Biochemist: The site on the ancillary SecYEG translocon subunit from Candidatus Ichthyocystis hellenicum mixes leucines and aromatic rings with amides and positive charges. How does a 93-residue minibinder cover the greasy parts without stranding the polar ones?

The target is: MNLYSQEEQEQIEVLRDLFRKYLPMMLTLLLVAVVGFSGHSFWSWYRNKENAQALSYYSLFQVGINAEDFGKSQQALRHLQLNFPLSPYSYLASLAFSAFAVKEKKTDDALSVLTWMIDKGDQPWATLAIVRAVPIAIDARKYDMAKEFLSSPSLTSFKPIILMEQGDLEIVQGRYADAISLYRSASEIMSERAQLDNKSWGVHDSELQKNFKSLIDERIRCAEVLS

Our initial template is: MSEIKSLIKFIVDFLGEKVESEDNEEGKEKFKELKKKYDDVEADPEPDEDAVEKVINGILDVAAEYQDDDEFFQTVMFLVALLMMMVDDYYNS

Co-folded model of the target and the binder:
């Protein structure tokens, strides 16, 4: 029998119907929240564990670099690349090893590790590897390899540097008019970015962009003299 | 060299904001050690490569204390990569 008046019972029925209607949605939202929180917590834990393990191998790599031990450095790097291929420590070690290999006059080893980064395509790291690899290939007179690197996918934000390196490749092959065109395209992008940065950014970033544009403009001037 | 020092200053300031916002005593201690190395490089108009590398290693030491913040850690590591490339170009070109 009802414990309430007929009017009170009608209000209870409305509340019960509303609760029953929204309960599945509330349980669904709770389940989504639990799954999302658990997935986020696991992903955070997994990333932290991987980076901590990669740090240990990066420290071994640094020991090899500081001892100027090419073999030890290369072995530690290979461990990073095989076991922690997505870690920033693997990418940093690859870049540092390429510089060390160039210093040791082991250009093929330097280009090999940078090719590994480019082929992985993990941005922004693949773009940095292109930027580093092109000058090394040009200095080694491996112009076909430099051209292949410059054709690899790269970030649009690095387009001025890529254009400048394309121009440098044209310079060393005596194609000065093509180089000037590439340098002017890079300088034009930097001018366009300076207008945007004046509206939104601090002096620090503006100074770096001015310095880079100045380097591009010097290349144009030199290429015009050679042409 | 002014470009290298500018990037170092940016990274140190960026780390400083993170260290100040977090309650991590190890991170604070490593940041103090970084600041000493940074002050040496800032005071020297032409620091040697070893002095700059000590700053880079100090930056990495601080970054390791905050690697649970993935966006922060990835950003710092990317900036370090840029710095290392600039340092290599400056001292080995």
């Amino acid at each position: 029998m009802n414990l309430y008046s007929q009017e009170e019972q009608e209000q209870i029925e409305v509340l019960r119907d509303l609760f029953r209607k929204y309960l599945p949605m509330m349980l669904t939202l709770l389940l989504v929240a639990v799954v999302g929180f658990s997935g986020h917590s696991f992903w955070s834990w997994y990333r932290n564990k991987e980076n901590a393990q990669a740090l240990s191998y990066y420290s071994l790599f640094q020991v090899g670099i500081n001892a100027e031990d090419f073999g030890k450095s290369q072995q530690a790097l290979r461990h990073l690349q095989l076991n922690f291929p997505l870690s920033p420590y693997s990418y940093l070690a690859s870049l540092a090893f390429s510089a060390f290999a160039v210093k040791e006059k082991k250009t093929d080893d330097a280009l090999s590790v940078l090719t590994w980064m480019i082929d992985k395509g993990d941005q922004p790291w693949a773009t940095l590897a292109i930027v580093r690899a092109v000058p090394i290939a040009i200095d080694a007179r491996k112009y076909d390899m430099a051209k292949e690197f410059l054709s690899s996918p790269s970030l649009t934000s690095f387009k001025p540097i890529i254009l400048m390196e394309q121009g440098d490749l044209e310079i060393v092959q005596g194609r000065y008019a093509d180089a000037i065109s590439l340098y002017r395209s890079a300088s034009e992008i930097m001018s366009e970015r300076a207008q945007l940065d004046n509206k939104s950014w601090g002096v620090h970033d503006s100074e770096l962009q001015k310095n880079f544009k100045s380097l591009i403009d010097e290349r144009i001037r030199c290429a015009e003299v050679l042409s | 060299m002014s470009e290298i020092k500018s990037l170092i200053k940016f990274i140190v300031d960026f780390l400083g904001e993170k260290v100040e916002s977090e309650d991590n005593e190890e991170g604070k201690e490593k940041f103090k050690e970084l600041k000493k190395k940074y002050d040496d490089v800032e005071a020297d108009p032409e620091p040697d490569e070893d002095a700059v590398e000590k700053v880079i290693n100090g930056i990495l030491d601080v970054a390791a204390e905050y690697q649970d913040d993935d966006e922060f850690f990835q950003t710092v590591m990317f900036l370090v990569a840029l710095l290392m490339m600039m340092v290599d170009d400056y001292y080995n070109s």

Structural biologist: Mainly through helix 4, with help from helices 1 and 3. All the structures and binding effects here come from computation, not measurement.

Biochemist: True or false: L60G would outperform the template.

Structural biologist: False, it is predicted to do far worse. Binder Leu60, in helix 3, rests against target Tyr58. With glycine, the binder finds no reliable placement. Losing that nonpolar cover probably matters, and glycine may also loosen the helix.

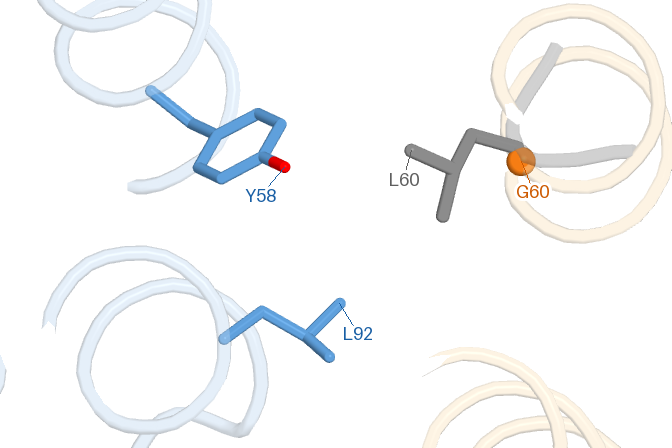
L60G overlaid on the template's pose near Tyr58 and Leu92, with the old side chain gray, the new orange and target residues blue. Each close-up shows one of several predicted models, with close polar atoms joined by dashes; a bond that most other predictions lack is treated as absent in the text.

Biochemist: Is I4V together with F10A favourable?

Structural biologist: Yes, the predictions favor the pair, and it becomes the template. Both sit in helix 1, where neither original residue holds a steady target contact. Val4 still has none, but Ala10 meets target Val203. Binder Phe73 loses target Asn51, and binder Asp88 its salt bridge to Arg132. A smaller residue may let the target's loop approach, though neither change can be credited alone.

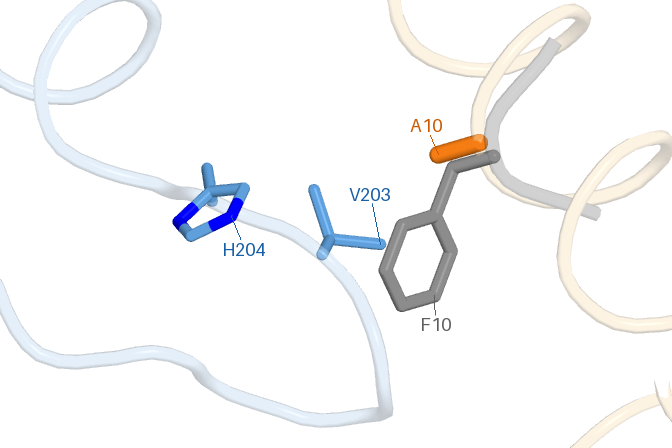
F10A beside target Val203 and His204.

Biochemist: Does E3Q represent an improvement?

Structural biologist: No, a predicted regression. Binder Glu3, in helix 1, lies against target Leu208 and Asn211, hydrogen-bonding to the latter. Glutamine keeps only Leu208, and the pose shifts. Asp88 regains its salt bridge, but binder Leu60 and Phe78 lose target Leu92 and Trp201, respectively. That lost packing may matter as much as the hydrogen bond.

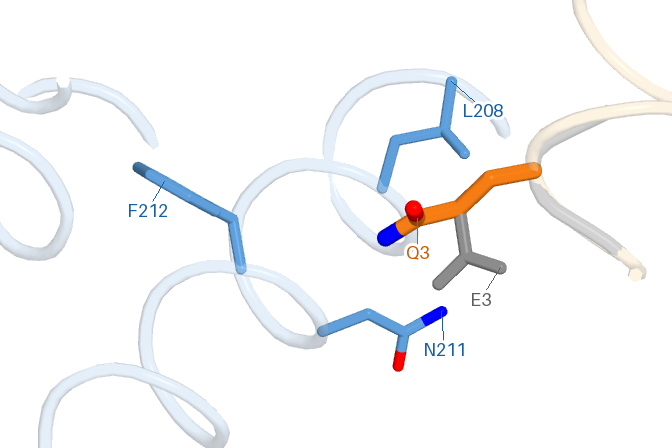
E3Q near target Leu208, Asn211 and Phe212.

Biochemist: Which better describes F78I, a stronger binder than the template or a weaker one?

Structural biologist: A weaker one, as modelled. Binder Phe78, in helix 4, reaches target Pro124, Leu128, Phe158 and Trp201. Isoleucine manages just Pro124 and Trp125. Despite gains elsewhere, hydrogen bonds to target Asn211 and Arg132 also go. A branched chain apparently cannot span this hydrophobic patch as a broad ring does.

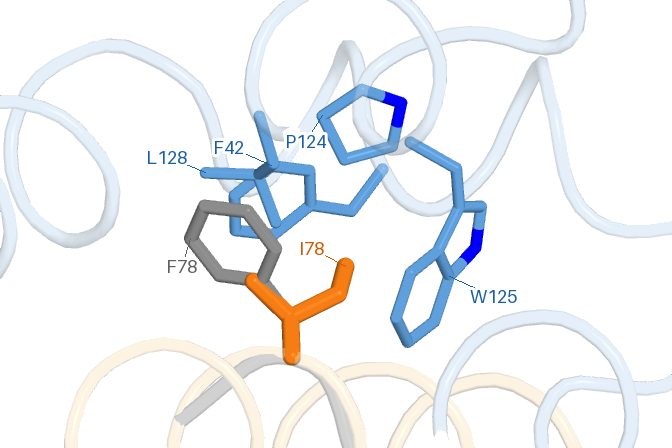
F78I with target Phe42, Pro124, Trp125 and Leu128.

Biochemist: Would E3L with M77T strengthen the grip?

Structural biologist: Yes, it is expected to, and both enter the template. Leu3 gives up the hydrogen bond and only grazes target Leu208 and Asn211. In helix 4, Thr77 keeps methionine's contacts with target Pro88 and Trp125 while trading Tyr89 for Leu92. The compact threonine may fit more snugly, but the two effects cannot be separated. Evidently position 3 can manage without a charge.

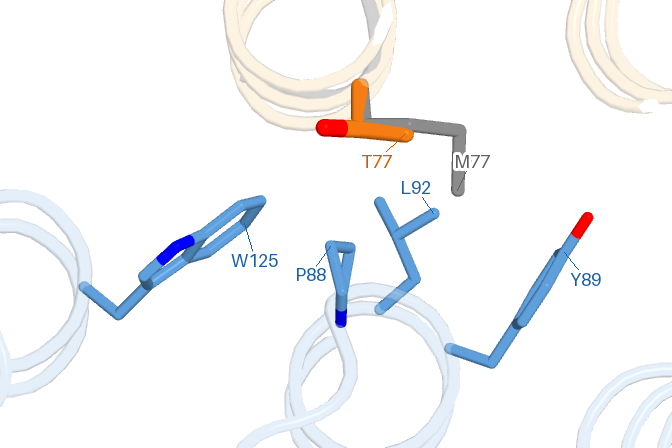
M77T among target Pro88, Tyr89, Leu92 and Trp125.

Biochemist: True or false: D70H would beat the template.

Structural biologist: False, it falls far behind in the predictions. Binder Asp70, in helix 4, forms a salt bridge with target Arg47 in the starting design and now only brushes it. Histidine lies against target Trp45 and Asn48 instead. Perhaps a bulky, largely neutral ring suits this edge less well than an acid.

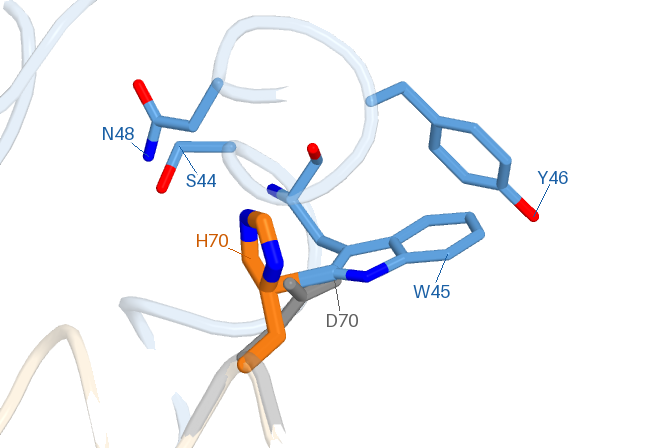
D70H beside target Ser44, Trp45, Tyr46 and Asn48.

Biochemist: Is L60A a favourable change?

Structural biologist: No, it is computed to be strongly unfavourable. Leucine's contact with target Tyr58 again gives way to an uncertain pose. Alanine is a good helix former, so the missing nonpolar bulk looks a better explanation than flexibility alone.

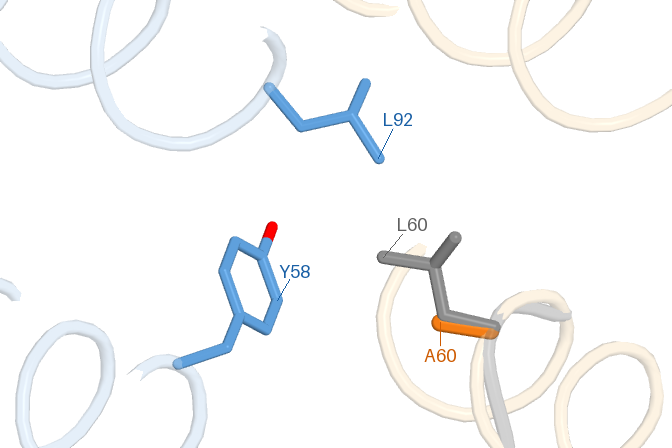
L60A overlaid on the template's pose near target Tyr58 and Leu92.

Biochemist: Does D70E improve binding?

Structural biologist: No, predicted binding is neither better nor worse, so Asp70 stays. Glutamate exchanges the glancing touch on target Arg47 for no steady contact, while binder Leu79 picks up target Trp201. With either acid tolerated and histidine not, charge or shape may count for more than a particular pairing.

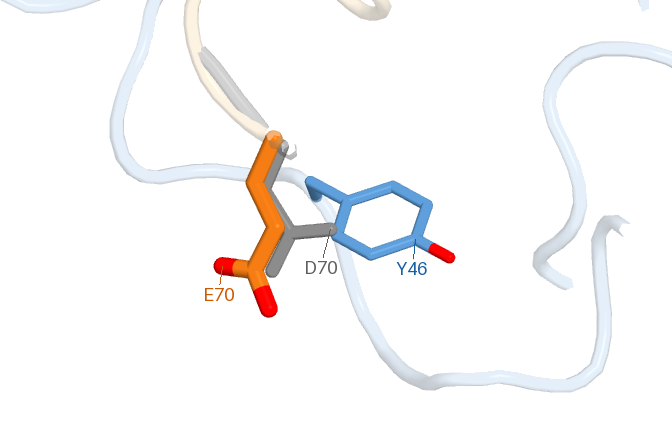
D70E near target Tyr46.

Biochemist: Is the E49I variant a stronger binder or a weaker one?

Structural biologist: Neither, it is modelled as about equivalent, and the template stands. Binder Glu49, in helix 3, forms a salt bridge with target Lys103. Isoleucine has no lasting partner, and binder Asn92 loses Lys103 too. The bridge may be worth little because water competes for both charges.

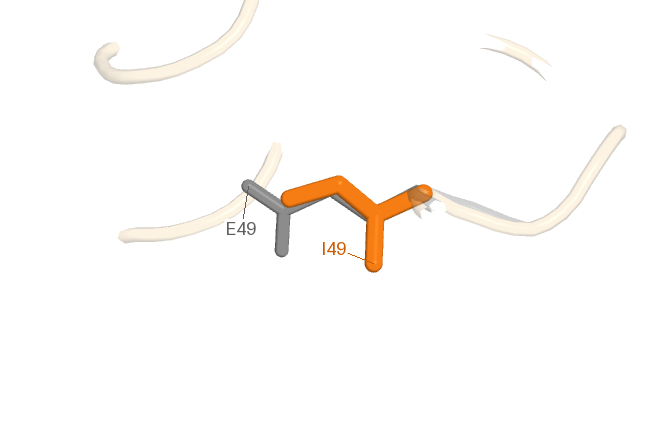
E49I, with no target residue close enough to be drawn.

Biochemist: Would F73W with M84V tighten the grip?

Structural biologist: No, the predicted grip is far weaker. Both are in helix 4: Phe73 sits against target Pro88 and Tyr89, and Met84 against Leu92 and Ala96. The variant has no dependable pose. Tryptophan might crowd its site, or valine might fall short, but I cannot tell which change is responsible.

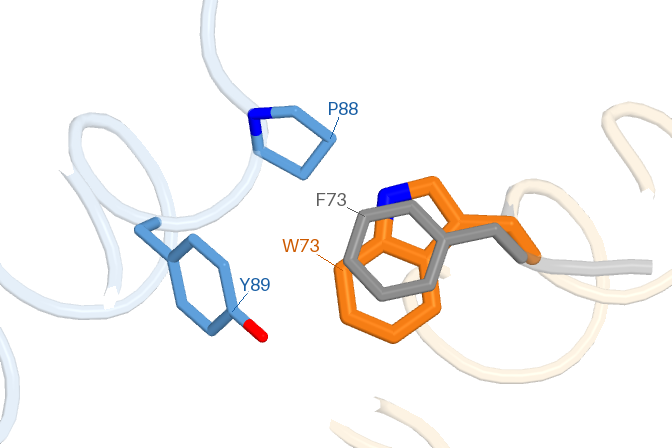
F73W beside target Pro88 and Tyr89.

Biochemist: True or false: L60P would outdo the template.

Structural biologist: False, it is expected to underperform badly. Once more, replacing the leucine that meets target Tyr58 leaves the docking unresolved. Proline lacks the backbone NH that a helix uses, and like glycine and alanine it lacks leucine's reach, probably their shared problem.

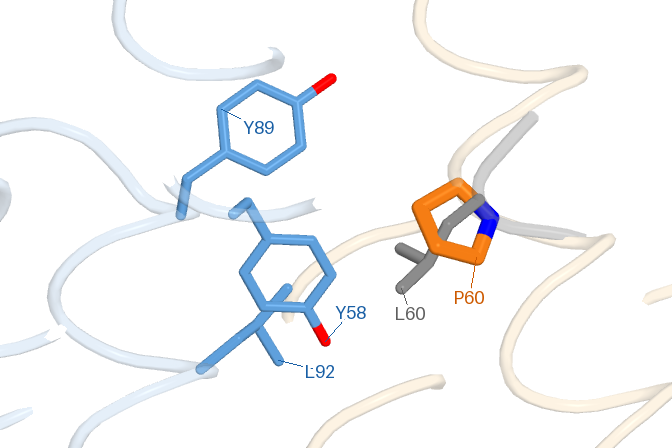
L60P overlaid on the template's pose near target Tyr58, Tyr89 and Leu92.

Biochemist: Is M85I favourable for binding?

Structural biologist: Yes, favourable by prediction, and it joins the template. Methionine and isoleucine at this helix 4 position both contact target Leu128 and Arg132. Binder Leu79 gains target Trp201, while binder Met84 loses Ala96 and Asp89 loses its salt bridge to Arg132. Those contacts don't clearly explain the gain, though a less flexible side chain may cost less to immobilize.

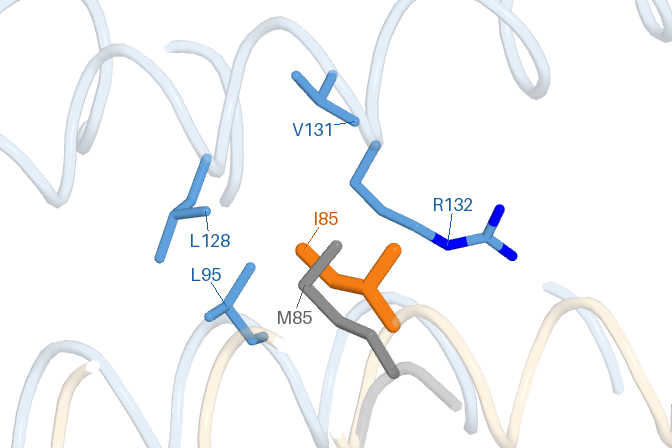
M85I among target Leu95, Leu128, Val131 and Arg132.

Biochemist: Is L3D combined with G58A an improvement?

Structural biologist: No, a large computed regression. Where Leu3 meets target Leu208 and Asn211, aspartate meets Met25 and Leu208. Binder position 58, in helix 3, has no steady contact either way. Asp89 recovers its salt bridge, but Ile85 loses target Leu128. A short acid among greasy groups is a plausible cost, although Ala58 could also disturb the binder's fold.

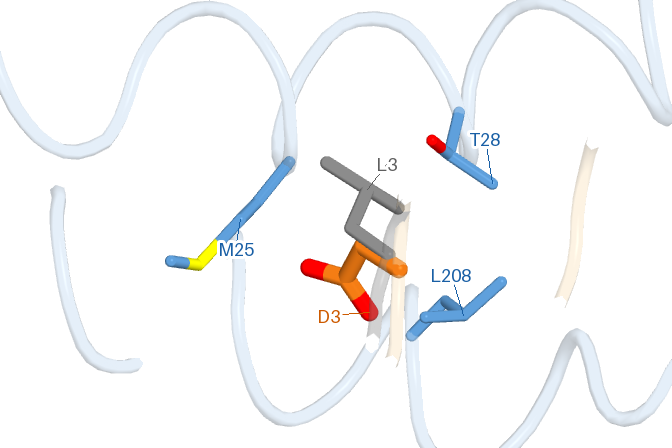
L3D near target Met25, Thr28 and Leu208.

Biochemist: Does L82F make a stronger binder or a weaker one?

Structural biologist: A stronger one in the predictions, so it becomes the template. Binder Leu82, in helix 4, scarcely reaches target Leu128. Phenylalanine contacts Leu128, Phe158, Ile161, Trp201 and Phe212, apparently filling a hydrophobic pocket that leucine leaves open. Binder Leu3 also gains target Phe212, Ile85 gains Leu95, and Leu79 moves from Trp201 to Val203.

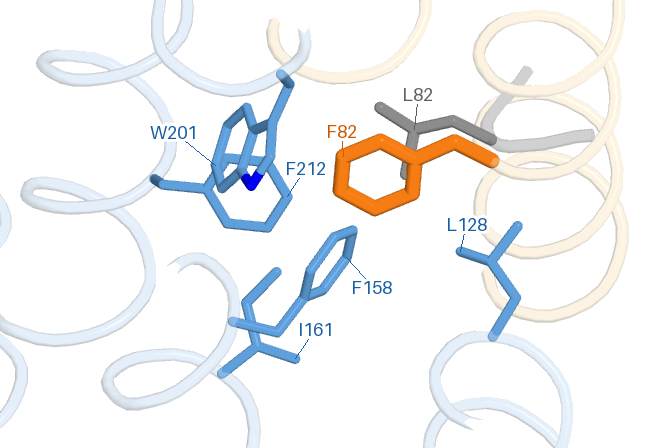
L82F among target Leu128, Phe158, Ile161, Trp201 and Phe212.

Biochemist: Would A10L strengthen the hold?

Structural biologist: No, it weakens the modelled hold. Binder Ala10 lightly touches target Val203. Leucine reaches Trp201 and His204, but binder Leu79 loses Val203. Extra bulk may disturb the fit against this loop, consistent with the earlier gain when Phe10 is trimmed as part of a pair.

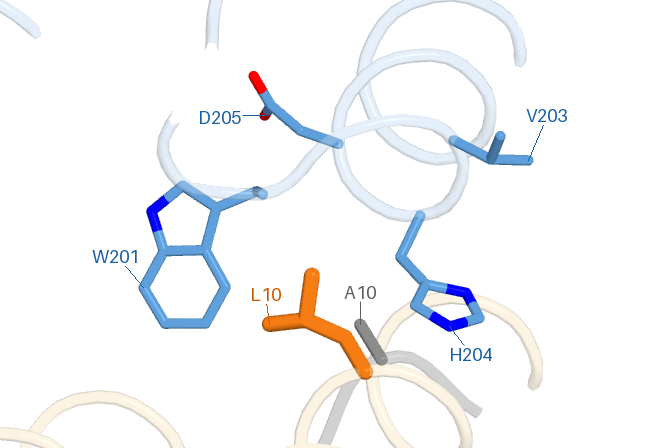
A10L beside target Trp201, Val203, His204 and Asp205.

Biochemist: True or false: S2A with Q67M would outperform the template.

Structural biologist: False, the two are predicted to roughly tie, so neither change is kept. In helix 1, Ser2 skims target Asn211, whereas Ala2 makes a backbone hydrogen bond to it. Binder Gln67, in a loop, grazes target Asn48, Asn51, Ala52, Leu55 and Tyr89, while methionine settles against Asn51, Ala52 and Tyr89. These firmer contacts bring no evident net benefit.

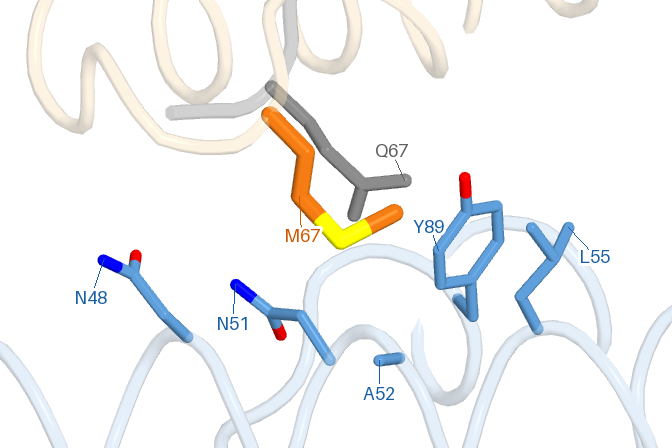
Q67M near target Asn48, Asn51, Ala52, Leu55 and Tyr89.

Biochemist: Which design comes out best overall?

Structural biologist: The one carrying E3L, I4V, F10A, M77T, L82F and M85I. It is predicted to bind far better than the start, with a confidently modelled interface.

Its sequence is: MSLVKSLIKAIVDFLGEKVESEDNEEGKEKFKELKKKYDDVEADPEPDEDAVEKVINGILDVAAEYQDDDEFFQTVTFLVAFLMIMVDDYYNS

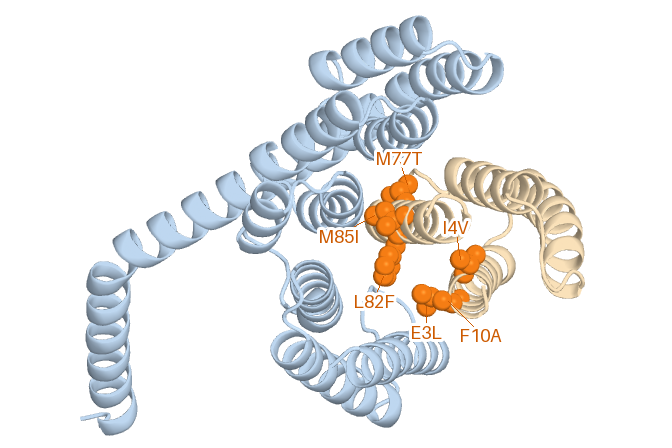
The final complex, with the target pale blue, the binder pale orange and side chains that differ from the start as orange spheres.

Biochemist: So what does this target want from a binder?

Structural biologist: The predictions favor well-fitted nonpolar packing, mostly from helix 4. That means phenylalanines at binder positions 78 and 82 against target Leu128, Phe158 and Trp201, isoleucine at 85 beside them, and leucine at 60 against target Tyr58. They also support a small residue at 10 and an acid at 70. Leu3 with Thr77, and Phe73 with Met84, are supported only as pairs.

They disfavor shortening Leu60, swapping Phe78 for isoleucine, putting leucine at 10 or histidine at 70, and using glutamine or possibly aspartate at 3. The salt bridges from binder Glu49, Asp88 and Asp89 look dispensable, and extra contacts alone are no guarantee of better predicted binding.